# Shaping a minibinder for a fungal 5'-deoxynucleotidase

Target, a 5'-deoxynucleotidase from Tremellomycetes (possibly one domain of it): MPADVAQDALTSAAGARGAGGKVLGDLYKSTGNEAVDALAFLHMLERLKLEKRAGWVREGVKKPESVSDHMCRMAIMAMMVPSTAERPLDIPRCVMMALVHDLAEAYVGDFTPLENVPGHVKAELEAKAIDSFLDEMLSGDGNAQARARFRALWEEYEARETPESKLVKDLDRLELALQGVEYERSQGIDTLHPFFGSSIPHLEHPSIRKWGEALMEERKALWEERGRGEEEQRELRGARVGAATDAKKRASGK

Starting minibinder, 64 residues: SSELAREVLELMEKHRPKFKGNPNYNIAFEIVQIIIKHDDDGDDDDDDYEAVLRAILKYFKKLL

The site on the target offers a hydrophobic surface made of Y107, F111, P113, L114, V117, V121 and L125, along with the polar residues H120, E124 and K128 and a loop around G25. The starting binder meets it mainly with helices 2 and 3.

All structures and outcomes here are computational predictions about the interface, and none is measured. Each step makes one or two swaps in the binder and compares the result with the best design so far.

## Helix 2 and its surroundings

Problem: Binder D48, in helix 3, only grazes target N116, P118 and K249. Does the D48E variant show enhanced predicted affinity over the starting design?

Solution: No, it is comparable, and D48 stays. The longer glutamate rests against target P118, but this contact seems to add little.

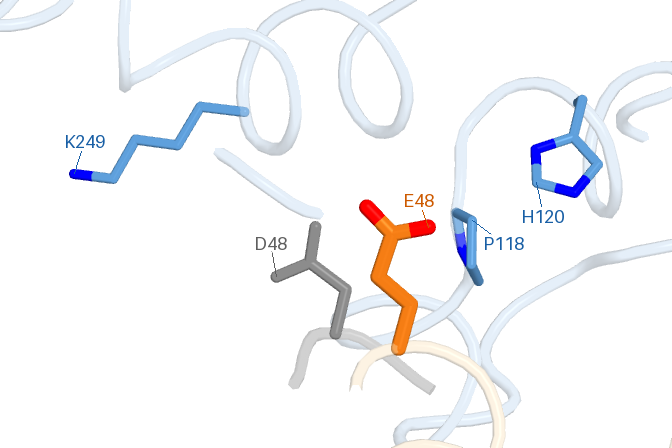
D48E beside target P118, H120 and K249, with the old side chain in gray, the new one in orange and target residues in blue. In every panel, a dashed line is a polar contact in that particular model; a bond that most other predictions lack is treated as absent in the text.

Problem: In binder helix 2, A28 lies against target F111, and K37 forms a salt bridge with target E124. With A28L+K37R, is predicted binding tightened or loosened?

Solution: Seemingly neither, so the starting design stands. R37 keeps the salt bridge, while L28 meets target L114. The pose shifts, and contacts with target F111 and P113 are lost, which may cancel any gain from the larger side chain.

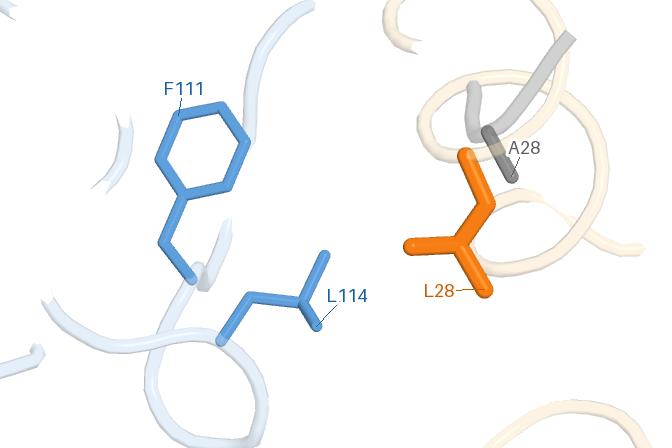
A28L beside target F111 and L114.

Problem: In the same helix, N26 touches target G25, and I31 touches target F111, L114 and L125. Would passing over N26Q+I31L mean missing a better predicted binder?

Solution: No, it is predicted to bind about the same and is set aside. In a shifted pose, Q26 hydrogen-bonds to target D26 and Y107, and L31 meets target L114 and V117. Binder H38 and Y49 lose their packing against target H120, perhaps offsetting the new bonds.

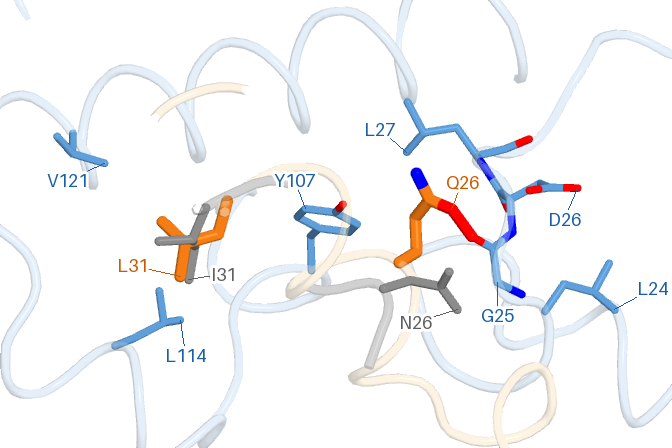
N26Q+I31L among target L24, G25, D26, L27, Y107, L114 and V121.

Problem: Binder N26 touches target G25, and its neighbour I27 lies against target Y107, V108 and F111. Compare N26S+I27P with the best design so far: which is predicted to bind more tightly?

Solution: The variant, and both swaps are carried forward. The binder repositions, with S26 hydrogen-bonding to target Y107 and the G25 backbone, and P27 resting on Y107. Binder R16 gains a salt bridge to target D26, although some packing is lost elsewhere. Compact side chains may suit this spot, and proline is often tolerated near the start of a helix, but neither swap can be credited alone.

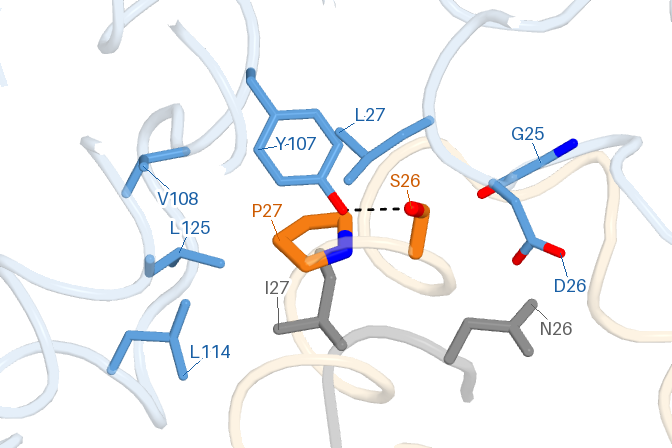
N26S+I27P among target G25, D26, L27, Y107, V108, L114 and L125.

Problem: Binder K37 pairs with the negative charge of target E124. Suppose K37R is made on its own. Would that be an upgrade for predicted binding?

Solution: No, more of a wash, and lysine stays. Arginine keeps the salt bridge but sits near the like charge of target K128, while binder Y25 gains a contact with target G25. Either positive residue appears to serve.

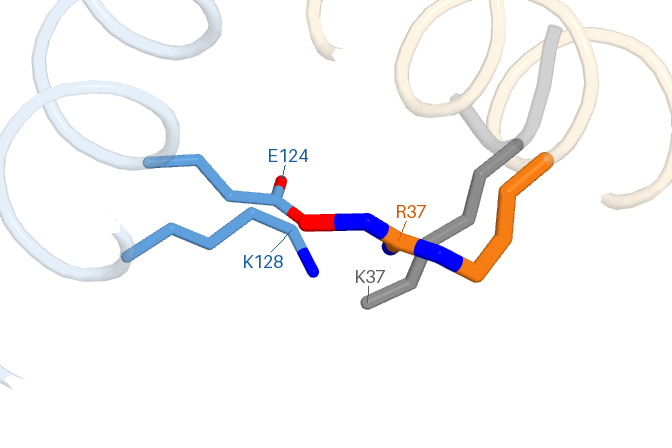
K37R beside target E124 and K128.

Problem: Binder I31 sits against target L114 and L125, while loop residue D45 only brushes target P118, H120 and G253. Does I31F+D45S show enhanced predicted affinity over the best design so far?

Solution: No, it is diminished, and the pair is discarded. F31 contacts target L114, V117 and V121, and S45 finds no steady partner. Binder E30, I34 and K37 lose interactions with target L125, V121 and E124, respectively. The bulky ring may displace helix 2, though the loop swap could also contribute.

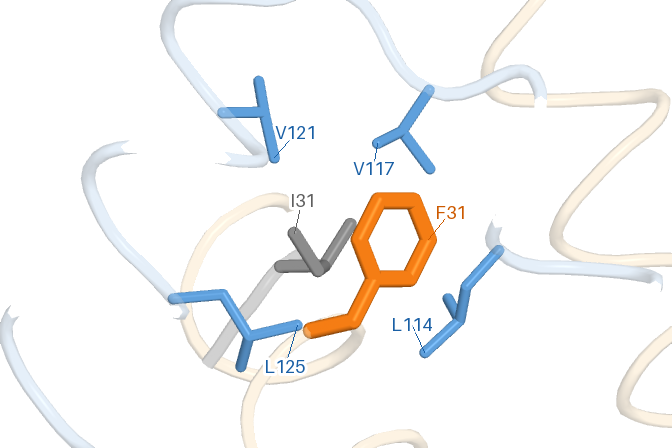
I31F among target L114, V117, V121 and L125.

Problem: Binder Y25 in helix 2 makes glancing contact with target D26, as F60 in helix 3 does with target F111. With Y25V+F60M, is modelled binding tightened or loosened?

Solution: Seemingly neither, and the swaps are not kept. V25 meets target L24, while M60 has no lasting contact. The rest looks like an even trade: among other changes, binder N24 gains a hydrogen bond to target D110, and binder R16 loses its salt bridge.

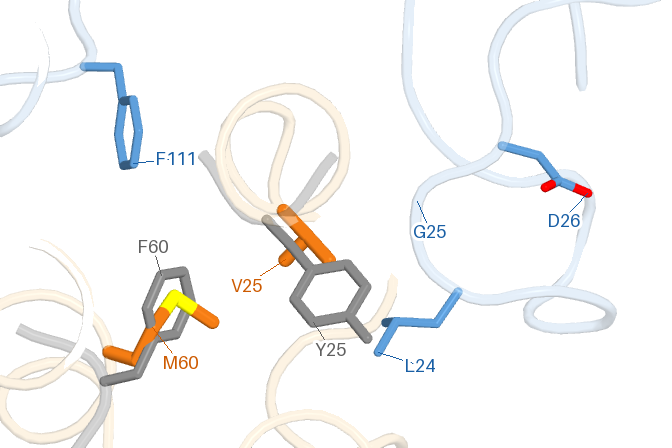
Y25V+F60M beside target L24, G25, D26 and F111.

## The edges of the interface

Problem: Binder P23, in the loop before helix 2, has no steady target contact, and N24 lies against target F111. Would passing over P23R+N24H mean missing a better predicted binder?

Solution: Yes, it is predicted to bind better, and both swaps are kept. R23 forms a salt bridge with target E51 and hydrogen-bonds to the target backbone at A106 and Y107, despite the nearby positive charge of target R47. H24 retains the F111 contact. Arginine's long reach offers a plausible explanation, but its effect cannot be separated from that of histidine.

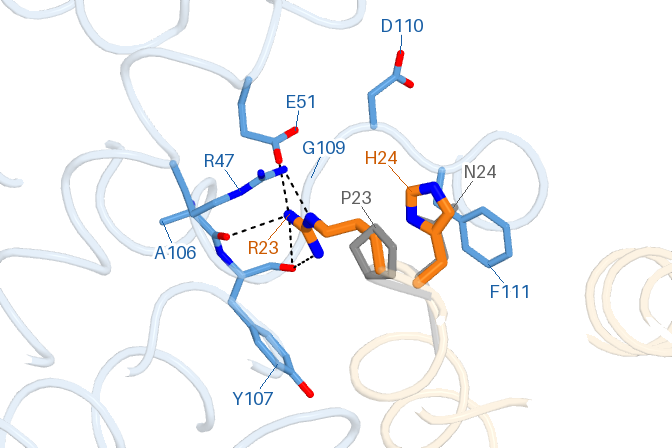
P23R+N24H among target R47, E51, A106, Y107, G109, D110 and F111.

Problem: Binder F29, in helix 2, makes no consistent contact with the target. Compare F29I with the best design so far: which is expected to bind more tightly?

Solution: Neither; they look equivalent, so F29 remains. Isoleucine touches target V23, L24 and G25, and binder S26 trades packing on target D26 for a hydrogen bond to its backbone. Extra contact with this target loop apparently does not guarantee a gain.

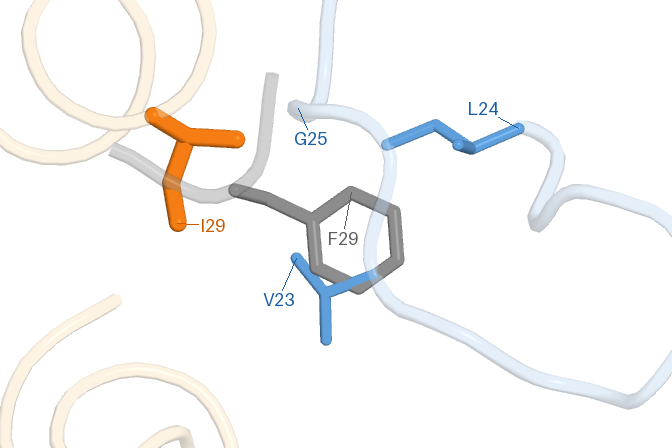
F29I beside target V23, L24 and G25.

Problem: Binder D45 now rests on target P118, while A51 in helix 3 has no regular partner. Would swapping in D45N+A51I be an upgrade for predicted binding?

Solution: No, more of a wash, and neither swap is kept. N45 lets go of the target, while I51 and V52 meet target N116, and binder E30 hydrogen-bonds to the backbone of target D26. These gains and losses may be minor, or may balance.

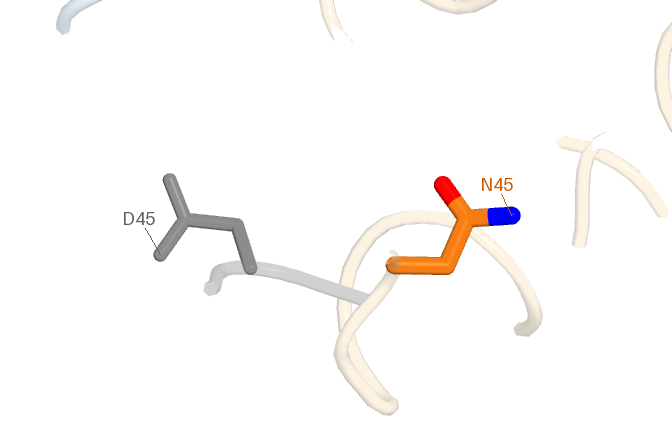
D45N with the old binder laid onto the new pose, and no target residue near enough to draw.

## Helix 3 and the binder's loops

Problem: Binder V52, in helix 3, sits against target V117. Does V52A show enhanced predicted affinity over the best design so far?

Solution: Yes, it is enhanced, and V52A is carried forward. Alanine touches both N116 and V117 of the target. Binder I31, I35 and A55 gain contacts with target V117, V121 and N116, respectively, though packing against target D26 and L114 is lost. Trimming the side chain probably lets both helices settle against this surface.

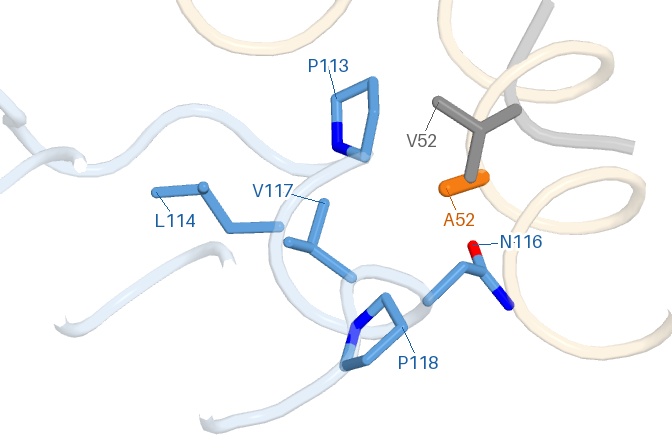
V52A among target P113, L114, N116, V117 and P118.

Problem: Binder G21 lies in the loop between helices 1 and 2, without a steady target contact. With G21I, is predicted binding tightened or loosened?

Solution: Greatly loosened, by the look of it, so glycine stays. The variant cannot be placed reliably on the target, leaving no contacts to interpret. Glycine allows backbone angles that branched isoleucine resists, so the loop may need it to turn.

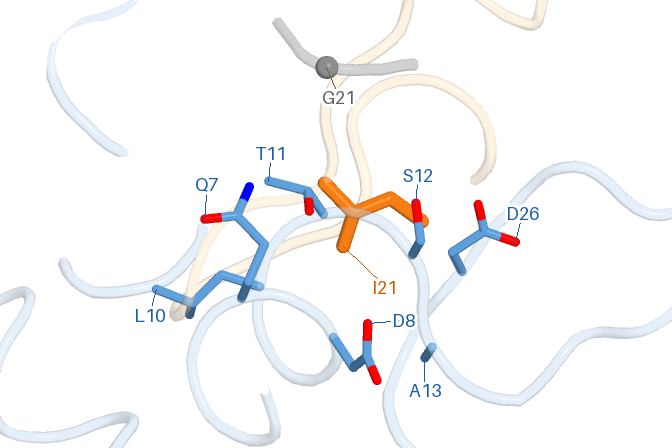
G21I, with the variant laid onto the earlier design's pose, near target Q7, D8, L10, T11, S12, A13 and D26.

Problem: Binder D45, in the loop before helix 3, now lies against target H120. Would passing over D45N alone mean missing a better predicted binder?

Solution: No, it is expected to bind about the same, and D45 stays. Asparagine only skims target H120, which suggests that neither this contact nor the negative charge matters much.

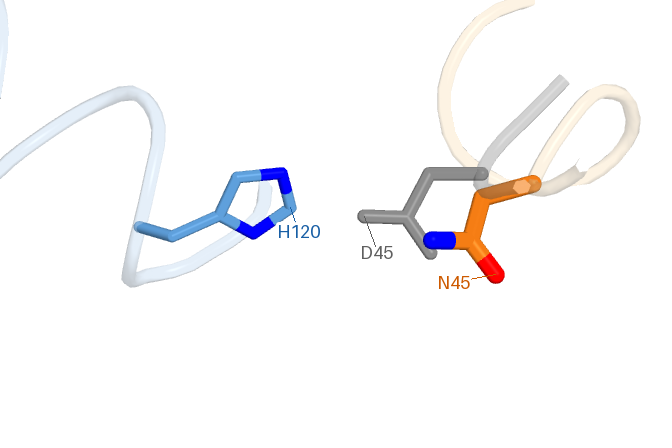
D45N beside target H120.

Problem: Binder A52 touches target N116 and V117. Compare A52W with the best design so far: which is predicted to bind more tightly?

Solution: The best design so far does, and it is retained. Tryptophan hydrogen-bonds to the backbone of target P113 and lies against P113, L114 and V117. Binder S26 gains contacts too, but binder A28, I35 and H38 lose their packing on target F111, V121 and H120. The large ring probably props helix 2 away from the surface.

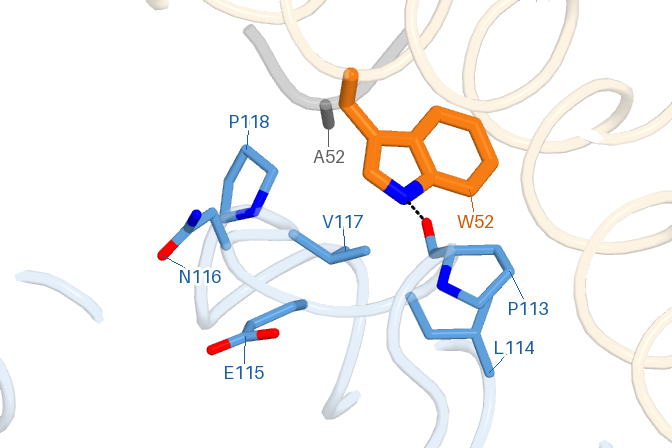
A52W beside the target stretch from P113 to P118.

## Contacts across the three helices

Problem: Binder S26 hydrogen-bonds to target Y107 through both backbone and side chain, and also rests against it. Would swapping in S26R be an upgrade for predicted binding?

Solution: No, a downgrade, so serine stays. Arginine touches target G25 and forms a salt bridge with target D26, but gives up Y107. Binder E30 gains a salt bridge to target K128 as binder I34 loses contact with it. The Y107 interactions seem to be worth more than the new charge pairs.

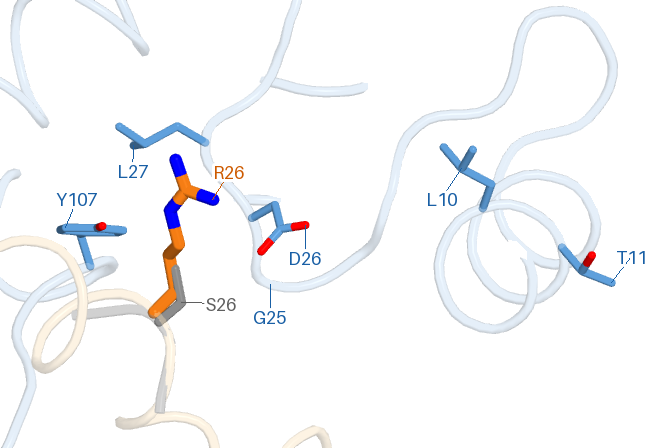
S26R among target L10, T11, G25, D26, L27 and Y107.

Problem: Binder H24 touches target F111, and Y59 in helix 3 covers target F111 and P113. Does H24F+Y59N show enhanced predicted affinity over the best design so far?

Solution: No, it is sharply diminished, and the pair is discarded. Both new residues touch target P113, and neither holds F111. Binder A28 also loses F111, while A52 and A55 lose target N116 and P113, respectively. Uncovering the F111 ring is a likely cause, though either swap or both could be responsible.

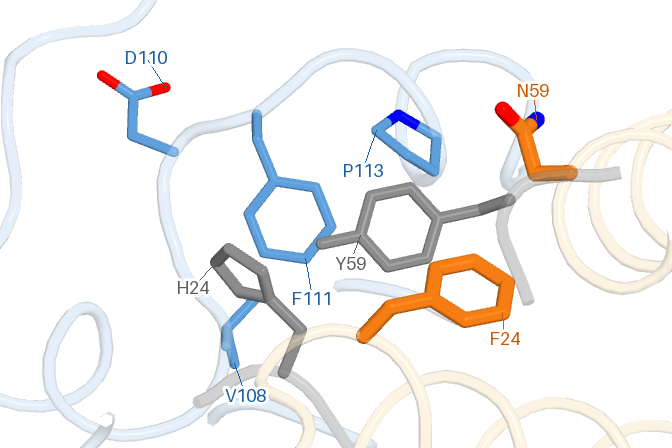
H24F+Y59N beside target V108, D110, F111 and P113.

Problem: Binder E13, in helix 1, rests against target L24. With E13K, is modelled binding tightened or loosened?

Solution: Tightened, by the look of it, and E13K is kept. Lysine has no steady partner on the target, so the contacts do not explain the gain. Reversing the charge might act at longer range or within the binder.

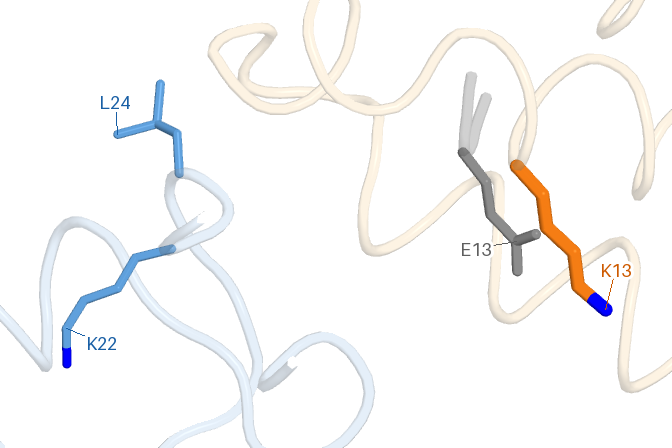
E13K beside target K22 and L24.

Problem: Binder A52 still touches target N116 and V117. Would passing over A52V, which restores the starting residue, mean missing a better predicted binder?

Solution: No, predicted binding declines, so alanine stays. Valine keeps only target V117. Binder I31 regains target L114, but binder Y49, I56 and Y59 lose packing on target H120, F111 and P113, respectively. As with tryptophan, extra bulk here seems to disturb the fit elsewhere.

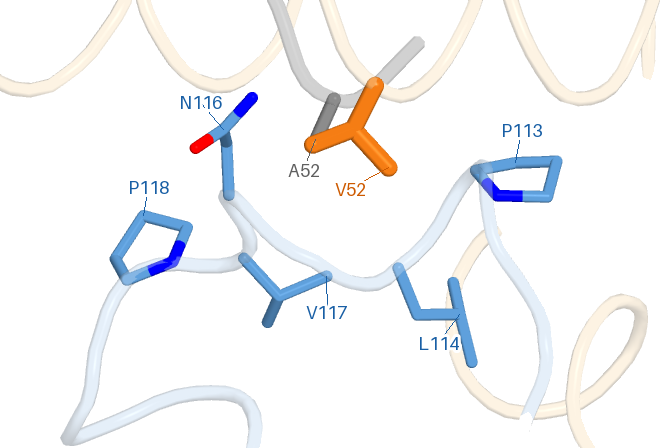
A52V among target P113, L114, N116, V117 and P118.

## The whole interface

The best design overall carries E13K+P23R+N24H+N26S+I27P+V52A. It is predicted to bind far better than the starting design, and its interface is modelled with confidence.

Final sequence: SSELAREVLELMKKHRPKFKGNRHYSPAFEIVQIIIKHDDDGDDDDDDYEAALRAILKYFKKLL

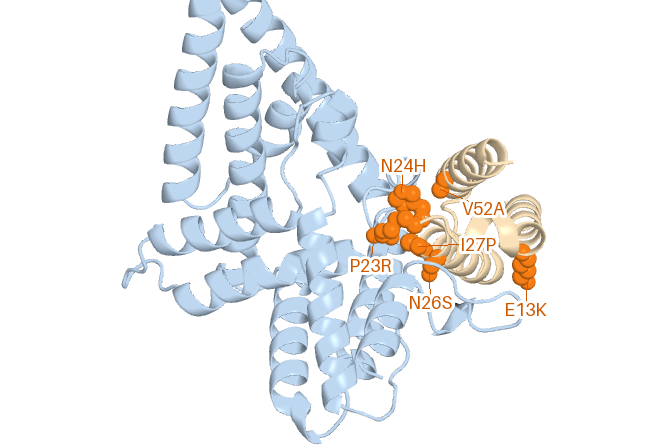
The final complex, with the target in pale blue, the binder in pale orange and side chains that differ from the start as orange spheres.

For this target, the predictions favor close hydrophobic coverage. Binder H24, A28, I56, Y59 and F60 surround target F111, and isoleucines 31, 34 and 35 cover target V117, V121 and L125. Position 52 does best small, with alanine ahead of both valine and tryptophan. Alongside this patch, binder H38 and Y49 supply hydrogen bonds to target E124 and H120, though neither is varied here.

Near the start of helix 2, the predictions favor compact S26 with P27 against target Y107, and a long, positive R23 reaching target E51, accompanied by H24. Both gains belong to the pairs. Lysine is also preferred to glutamate at binder position 13, for an unclear reason, while the conservative swaps at 37, 45 and 48 make little difference.

The predictions argue against isoleucine in place of binder G21, arginine at 26, bulk at 52 and changes that strip cover from target F111. Phenylalanine at 31 is suspect, though it is tested only in a pair. A larger side chain often makes new contacts here, but these need to be weighed against what its neighbours lose.